Student: The target is the chemotaxis protein CheA, and the binder is a nanobody.
Target sequence: MRFSEWEKDIFREASNIAISHGITSLSQMLGEPIEMEVPEVYMIKRAEFLKTLAENGISKSFVVMFNITEGLNGLAILQFPQKSATALAAVLMGMDPSQIEELDEMGKSAIMEVGNILISVYTDILSTLIGESVSLTPPIPASTLYDVEKELASGDLKDIENVVMFKNKFKKTELGIESYFYLVPTQASLEKIISRLEKEVKEG
Starting nanobody: EVQLVESGGGLVQAGGSLGLSCSASGLNLGLYKNGWYRQAPGKQREFVARISPRGRITYADTVKGRFTISRDNAKNTVYLQMNSLKPEDTAVYYCSSRFFRAEAYWGQGTLVTVSS

Computed backbone of the complex, before any changes:
């Protein structure tokens, strides 16, 4: 399953709306006018999702997981790849990125503050598209691919084939900070998203 | 900044025709439900016509057969062609655009007066 160009345009527009709500807080936190670029959105298979997670350096990056408890069901995952996590932590702590080889607890805490803003953007995108509030549990950190696979093995997620991936870049950072947000929906939740997209397109 | 601007309003004799335009900036009209509403003095705003992203059209019963909504995505503009106008069509006509269930955007309105 892949998104059509029309569906991608819908996600881009939803992202523009949601980002306008979050950008002020991010600028205040980073101390500069900064813009989150409109994310690129992909439907990817389970195998490609796990490969992307691993290639982005899960053990040396920032990864948190959330269970989705309202509007949709499934798992949400926020990842800053290793270079992005290091760069972001350095900015937030007033350090040179070359001075950070691994994230300590202070660096992880600082990154999570930015992460909370991004989560609000992504839940706003989803809420707009399905017409219902989307709620997440508190974050569950992941240090290894096993931590992610353990969550995927539970209940309704073990047979999922499709993952929605949002890839985003931050403007005005010379450091090339990127983030990935993965939605691993149950089959029912995926069908709900697609059905709502089709309904809004067909009904006047 | 999102902006919808109506134009084409004016005075017209009963039985005549008038074309309205709504130009949009700051959004891609092709992704929105685009509509025309009208409000006569002392009355509530009422639905006139709507076109969906895929081009499905709905009209209010009072205008069917006389009004035609259309959209030009390349010009980011929605049109309302009004034919066989009646004094009852006198109103301020508003353009509206809505993305899914988000709050709708509205234009400032353009006055249409149909004289006897």
């Amino acid at each position: 399953m892949r998104f059509s160009e029309w569906e991608k345009d819908i996600f881009r527009e939803a992202s523009n709306i949601a980002i306008s709500h979050g950008i002020t807080s991010l600028s205040q936190m980073l101390g500069e006018p900064i813009e989150m670029e409109v994310p690129e959105v992909y439907m990817i298979k389970r195998a490609e999702f796990l490969k992307t997670l691993a290639e982005n350096g899960i053990s040396k990056s920032f990864v948190v997981m959330f269970n989705i408890t309202e509007g949709l069901n499934g798992l949400a995952i926020l990842q800053f790849p290793q270079k992005s996590a290091t760069a972001l932590a350095a900015v937030l702590m007033g350090m040179d990125p070359s001075q950070i080889e691994e994230l300590d607890e202070m660096g992880k805490s600082a990154i999570m503050e930015v992460g909370n803003i991004l989560i609000s953007v992504y839940t706003d995108i989803l809420s707009t598209l399905i017409g219902e509030s989307v709620s997440l549990t508190p974050p569950i950190p992941a240090s290894t691919l096993y931590d992610v696979e353990k969550e995927l093995a539970s209940g309704d997620l073990k047979d999922i084939e499709n993952v929605v991936m949002f890839k985003n870049k931050f403007k005005k950072t010379e450091l090339g900070i990127e983030s990935y947000f993965y939605l691993v929906p149950t089959q029912a939740s995926l069908e709900k998203i697609i059905s709502r997209l089709e309904k809004e397109v067909k009904e006047g | 900044e999102v902006q919808l601007v109506e134009s084409g309003g004016g005075l017209v004799q009963a039985g005549g025709s008038l074309g309205l335009s709504c130009s949009a900036s700051g959004l891609n009209l092709g992704l929105y439900k685009n509509g025309w509403y009208r409000q006569a003095p002392g009355k509530q705003r009422e639905f006139v016509a709507r076109i969906s992203p895929r081009g499905r059209i709905t009209y209010a019963d009072t205008v069917k057969g006389r009004f035609t909504i259309s959209r030009d995505n390349a010009k980011n503009t929605v049109y309302l062609q009004m034919n066989s106008l009646k004094p009852e069509d006198t109103a301020v006509y508003y353009c509206s655009s809505r993305f899914f269930r988000a709050e709708a955007y509205w234009g400032q309105g353009t006055l249409v007066t149909v004289s006897s």
Every structure here, and every verdict on binding, comes from computation and not from an experiment. Residues are counted straight along each chain. On the starting design, should I expect L27R and F99T, in CDR1 and CDR3, together with R50N in CDR2, to leave predicted binding to the target intact, or change it?

Tutor: Change it, for the worse, so the starting design remains the current lead. The binder's F99 sits among the target's I10, E13, A14, I17, T128 and L129, while R50 rests on G204 and L27 only grazes E13. With the mutations, the model settles on no reliable placement, so the new contacts are unknown. Threonine is probably too small and polar to replace F99, but three mutations came together and none can be blamed alone.

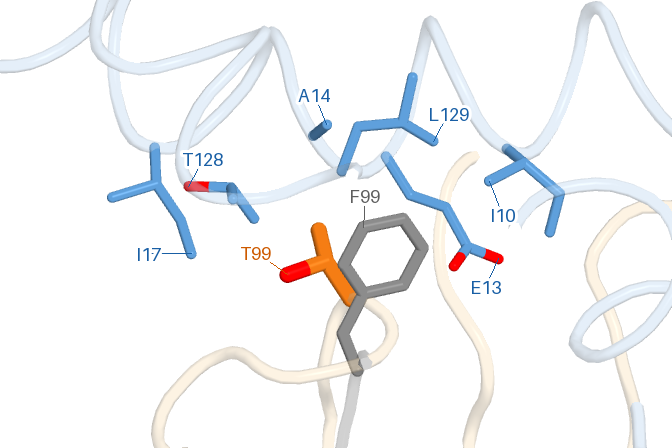
F99T on the binder, with the old side chain in gray, the new one in orange, and the target's I10, E13, A14, I17, T128 and L129 in blue. These views use one predicted model apiece and draw its polar contacts as dashes; only those that persist from model to model count as bonds in the text.

Student: I'd be much obliged if you could tell me whether S52D in CDR2 plus F99G improves the predicted affinity.

Tutor: No, predicted affinity drops, and the current lead stays. The side chain of S52 hydrogen-bonds to the backbone of the target's V201, and F99 fills the same greasy site as before. Again the variant has no dependable pose. Glycine has no side chain to fill that site, which may be part of the loss; the share due to S52D is unknown.

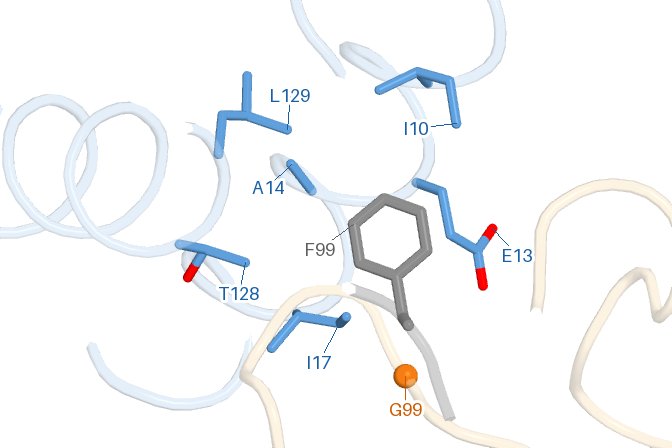
F99G laid onto the earlier design's pose, near the target's I10, E13, A14, I17, T128 and L129.

Student: Is predicted binding diminished in the variant with L31Y in CDR1 and F100Y in CDR3?

Tutor: Yes, diminished, so the lead is unchanged. L31 lies against the target's D9, I10 and E13, and F100 against I10, L129, L197 and E200. Where the two tyrosines would go, the model can't say with confidence. One plausible cost is placing tyrosine's polar hydroxyl where F100 meets mostly greasy residues.

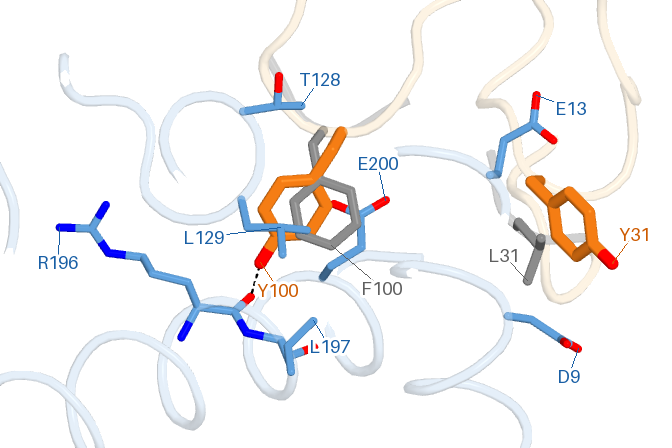
L31Y and F100Y beside the target's D9, E13, T128, L129, R196, L197 and E200.

Student: Staying in CDR3, should I expect R101F with E103P to leave predicted binding intact, or change it?

Tutor: Change it, for the better, and by a wide margin: this candidate becomes the current lead. R101 has a salt bridge with the target's E200, but it also sits near two like charges, R196 and K199. F101 instead covers T128, L129, I130, G131 and E200, and its backbone hydrogen-bonds with that of T128. Position 103 has no steady contact before or after. Nearby, R54 gains contact with W6 and a backbone-to-backbone hydrogen bond with V201, and F100 reaches T128. Trading a partly repelled charge for a broad aromatic surface probably helps, though the pair was not tested separately.

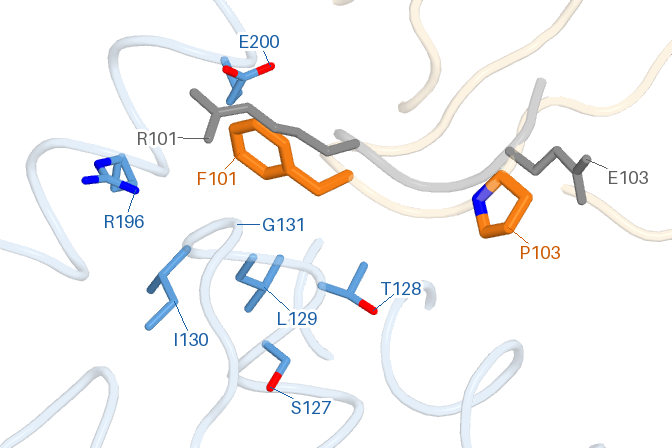
R101F and E103P, with the target's S127, T128, L129, I130, G131, R196 and E200.

Student: On that new lead, I'd like to know whether F99L plus F100Y improves the predicted affinity.

Tutor: No, predicted affinity drops, and steeply; the lead stays. F99 still fills its site between I10 and L129, and F100 now touches I10, T128, L129, L197 and E200. The altered pair gives no trustworthy pose. Leucine is smaller than phenylalanine and not aromatic, so it may fill the site poorly, but F100Y could be as much to blame.

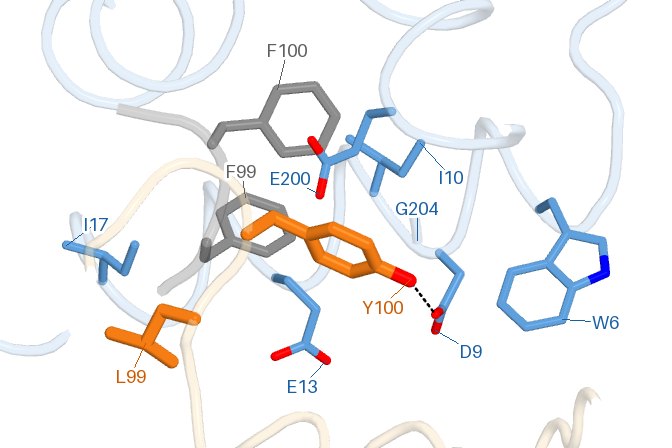
F99L and F100Y near the target's W6, D9, I10, E13, I17, E200 and G204.

Student: Is predicted binding diminished by G30K in CDR1 with R56G and T58K in CDR2?

Tutor: No; it is enhanced, and this candidate becomes the current lead. K30 brushes W6 and D9, where G30 touched only W6. R56 gives up a side-chain hydrogen bond to the backbone of K202 and its contact with E203, leaving G56 to graze K202 and G204. K58 now rests firmly on G204, which T58 barely reached. Moving a positive arginine away from the positive K202 may help, but the contacts don't settle which mutation matters.

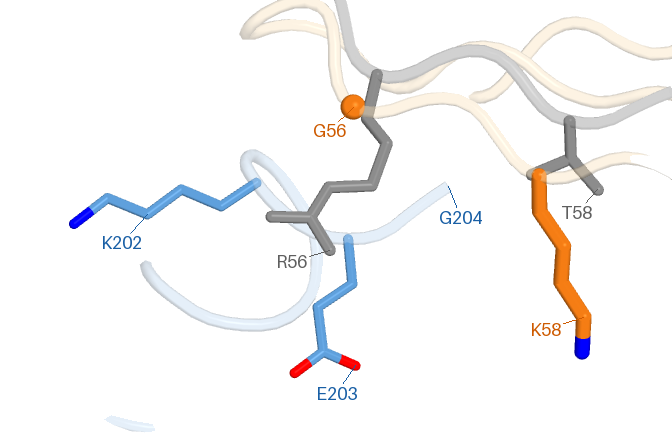
R56G and T58K beside the target's K202, E203 and G204.

Student: Now K33R in CDR1, with S52M and P53M in CDR2: should I expect predicted binding to stay intact, or change?

Tutor: Change, for the worse, so the lead holds. K33 has a salt bridge with E200 and a side-chain hydrogen bond to the backbone of E203; R33 keeps only the salt bridge. S52 bonds to the backbones of V201 and K202, whereas M52 merely lies against E200 and G204. M53 gives up W6 but reaches I10 and E200, keeping V201. Methionine's side chain can't replace serine's hydrogen bonds, a likely part of the cost.

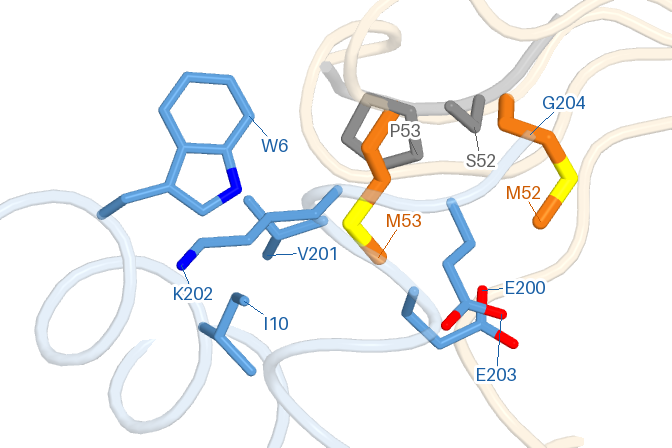
S52M and P53M with the target's W6, I10, E200, V201, K202, E203 and G204.

Student: Does P53I together with F101I improve the predicted affinity?

Tutor: No, it falls sharply, and the lead stays. I53 keeps W6 but loses V201. I101 holds on to T128 and G131 only, losing L129, I130, R196, E200 and the backbone hydrogen bond with T128. S52 and R54 also lose contacts with K202, and R54 its backbone bond with V201. Isoleucine is smaller than phenylalanine and lacks its flat ring, which probably explains some of the lost cover at 101.

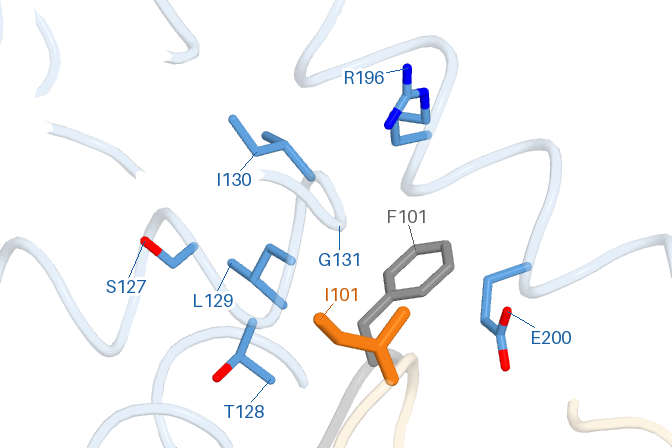
F101I beside the target's S127, T128, L129, I130, G131, R196 and E200.

Student: Is predicted binding diminished in the R54K, I57T variant, both in CDR2?

Tutor: No, it is enhanced, and this becomes the current lead. Yet K54 keeps everything R54 had: contact with W6, V201 and K202, and the backbone-to-backbone bond with V201. Position 57 only grazes G204 either way. Elsewhere S52 gains E203 and F100 loses V201. These contacts don't explain the gain.

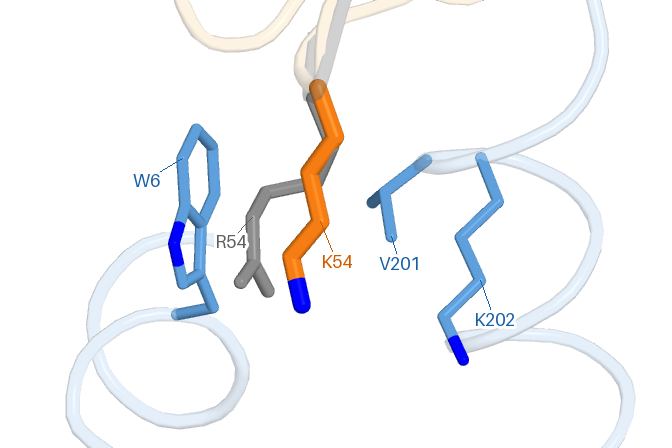
R54K near the target's W6, V201 and K202.

Student: Should I expect G56L with F99G to leave predicted binding intact, or change it?

Tutor: Change it, for the worse, by a large margin; the lead stays. G56 just grazes K202 and G204, while F99 is deeply involved with I10, E13, A14, I17, T128 and L129. The model finds no convincing pose for the variant. Losing the whole aromatic side chain at 99 is a likely contributor, with G56L's part unresolved.

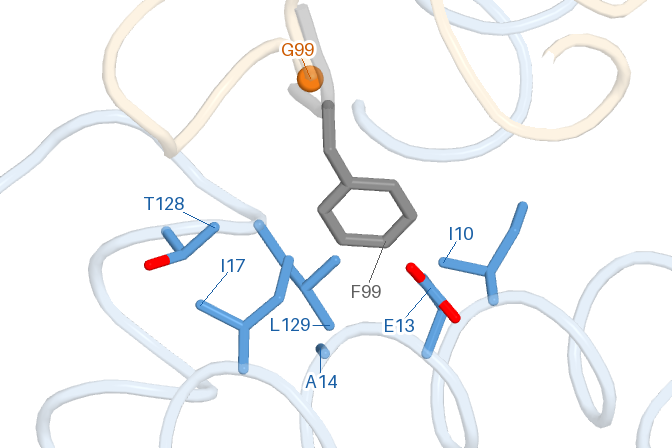
F99G laid onto the earlier design's pose, with the target's I10, E13, A14, I17, T128 and L129.

Student: I'd be glad to know whether Y32W in CDR1 plus F99L improves the predicted affinity.

Tutor: No, it drops severely, and the lead is kept. W32 retains Y32's hydrogen bond and contact with E13, and adds I17. L99, however, meets only E13 and A14, losing I10, I17, T128 and L129. The N28 backbone gains a hydrogen bond to E13. The smaller leucine probably leaves the greasy site underfilled.

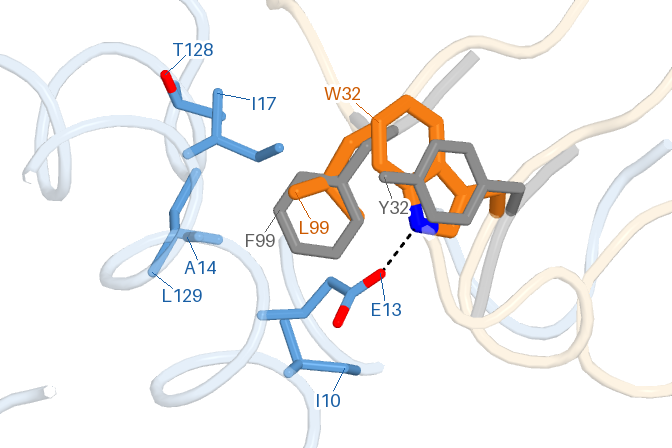
Y32W and F99L beside the target's I10, E13, A14, I17, T128 and L129.

Student: Is predicted binding diminished by K33Y with P53I?

Tutor: Yes, heavily, so the lead stands. Y33 only skims E200, E203 and G204, without K33's salt bridge or hydrogen bond. I53 swaps V201 for E200 while keeping W6. S52 loses both its hydrogen bonds, and R50 its contact with G204. Tyrosine has no positive charge to offer E200, a probable part of the loss.

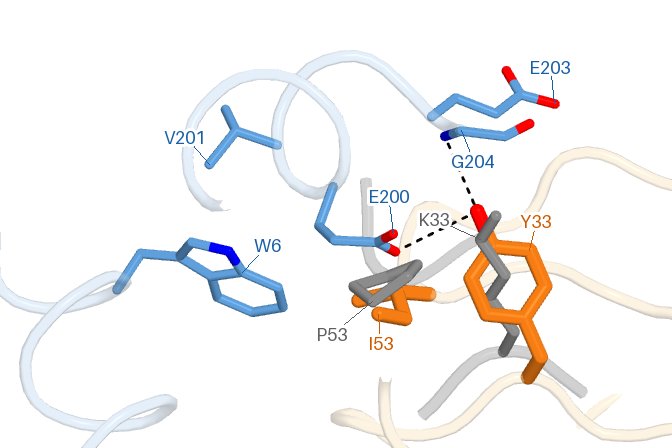
K33Y and P53I with the target's W6, E200, V201, E203 and G204.

Student: And K30Q, P53I and G56D together: is predicted binding left intact, or changed?

Tutor: Changed, much for the worse; the lead stays. Q30 has no steady contact, I53 keeps V201 but loses W6, and D56 grazes only K202. K33 loses its bond to the E203 backbone but gains G204, to whose backbone R50 now hydrogen-bonds. K54 loses W6 and K58 loses G204. Less cover over the aromatic W6 may matter, but three mutations are mixed here.

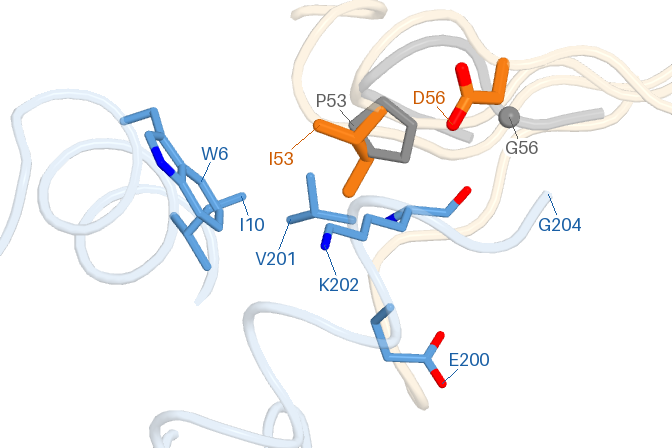
P53I and G56D near the target's W6, I10, E200, V201, K202 and G204.

Student: Do L31P, Y32W and K58T together improve the predicted affinity?

Tutor: No, it drops, and the lead remains. L31 touches W6, D9 and E13; P31 keeps only E13. W32 again holds E13 and adds I17. T58 still rests on G204 and gains a side-chain hydrogen bond to its backbone. K30 gains W6, while F101 loses E200. Proline's smaller greasy surface may be part of the cost.

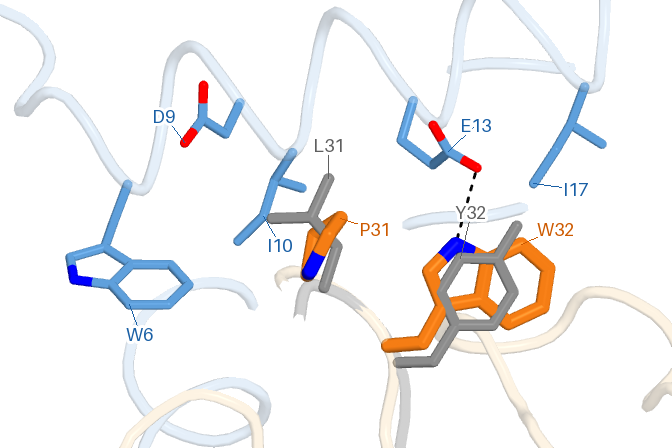
L31P and Y32W beside the target's W6, D9, I10, E13 and I17.

Student: Is predicted binding diminished in the R50S, F99Y variant?

Tutor: Yes, diminished, and the lead stays. S50 only grazes G204. Y99 gains a side-chain hydrogen bond to the backbone of I10 and keeps I10, E13, A14 and I17, but loses T128 and L129. K33 trades its packing against E200 for G204. The new bond evidently doesn't make up for the losses, perhaps because a polar hydroxyl suits this greasy site poorly.

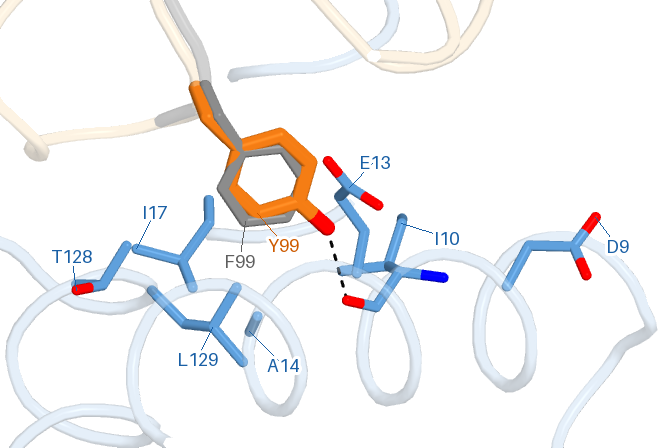
F99Y with the target's D9, I10, E13, A14, I17, T128 and L129.

Student: Should I expect S52N with F99D to leave predicted binding intact, or change it?

Tutor: Change it, for the worse, and greatly. S52 bonds to the backbones of V201 and K202 and touches E203; F99 fills its usual site. No reliable pose emerges for the variant. Aspartate puts a negative charge among greasy residues and near the negative E13, a likely problem, though S52N may contribute.

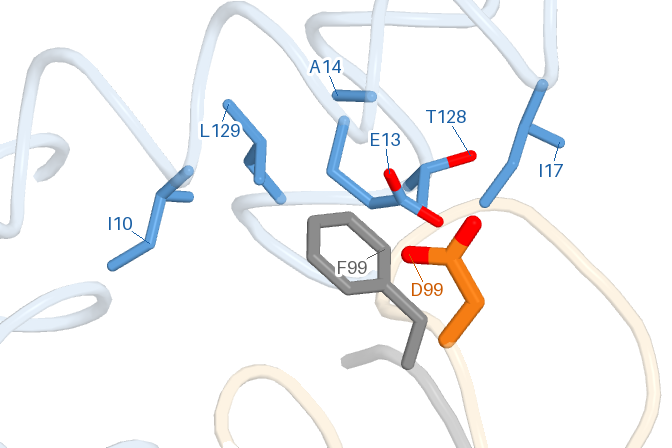
F99D laid onto the earlier design's pose, near the target's I10, E13, A14, I17, T128 and L129.

Student: So which design finishes as the overall best?

Tutor: The one carrying G30K, R54K, R56G, I57T, T58K, R101F and E103P, predicted to bind far better than the start.
Final nanobody: EVQLVESGGGLVQAGGSLGLSCSASGLNLKLYKNGWYRQAPGKQREFVARISPKGGTKYADTVKGRFTISRDNAKNTVYLQMNSLKPEDTAVYYCSSRFFFAPAYWGQGTLVTVSS

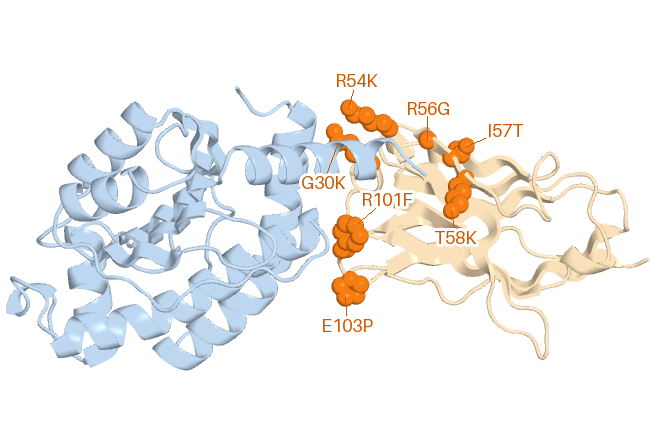
The whole final complex, with the target in pale blue, the binder in pale orange, and the side chains that differ from the start as orange spheres.

Student: What does this target want from a binder, then?

Tutor: The predictions favor a broad aromatic patch from CDR3. Position 99 wants phenylalanine against I10, E13, A14, I17, T128 and L129: threonine, glycine, leucine, tyrosine and aspartate all appear only in weaker candidates, always with other mutations. Phenylalanine is also favored at 100, where tyrosine fails twice in company, and at 101, where it arrives with E103P and isoleucine does poorly alongside P53I.

Around E200 to G204, the predictions favor lysine at 33, for its charge facing E200 and its bond to the E203 backbone, and a small serine at 52, to hydrogen-bond to the backbones of V201 and K202. Proline suits 53, against W6 and V201; isoleucine and methionine there appear only in losing groups. Arginine at 50 and glycine at 56 also look worth keeping, on thinner evidence. Lysine at 54 comes with a gain the contacts don't explain, and lysine at 58 isn't clearly better than threonine.

In CDR1, leucine at 31 covers W6, D9 and E13, and tyrosine at 32 bonds to E13; tryptophan keeps that bond, so its own effect is open. Above all, avoid shrinking or adding polarity to the aromatic patch, placing positive charge at 101 near R196 and K199, or giving up the polar bonds at 33 and 52.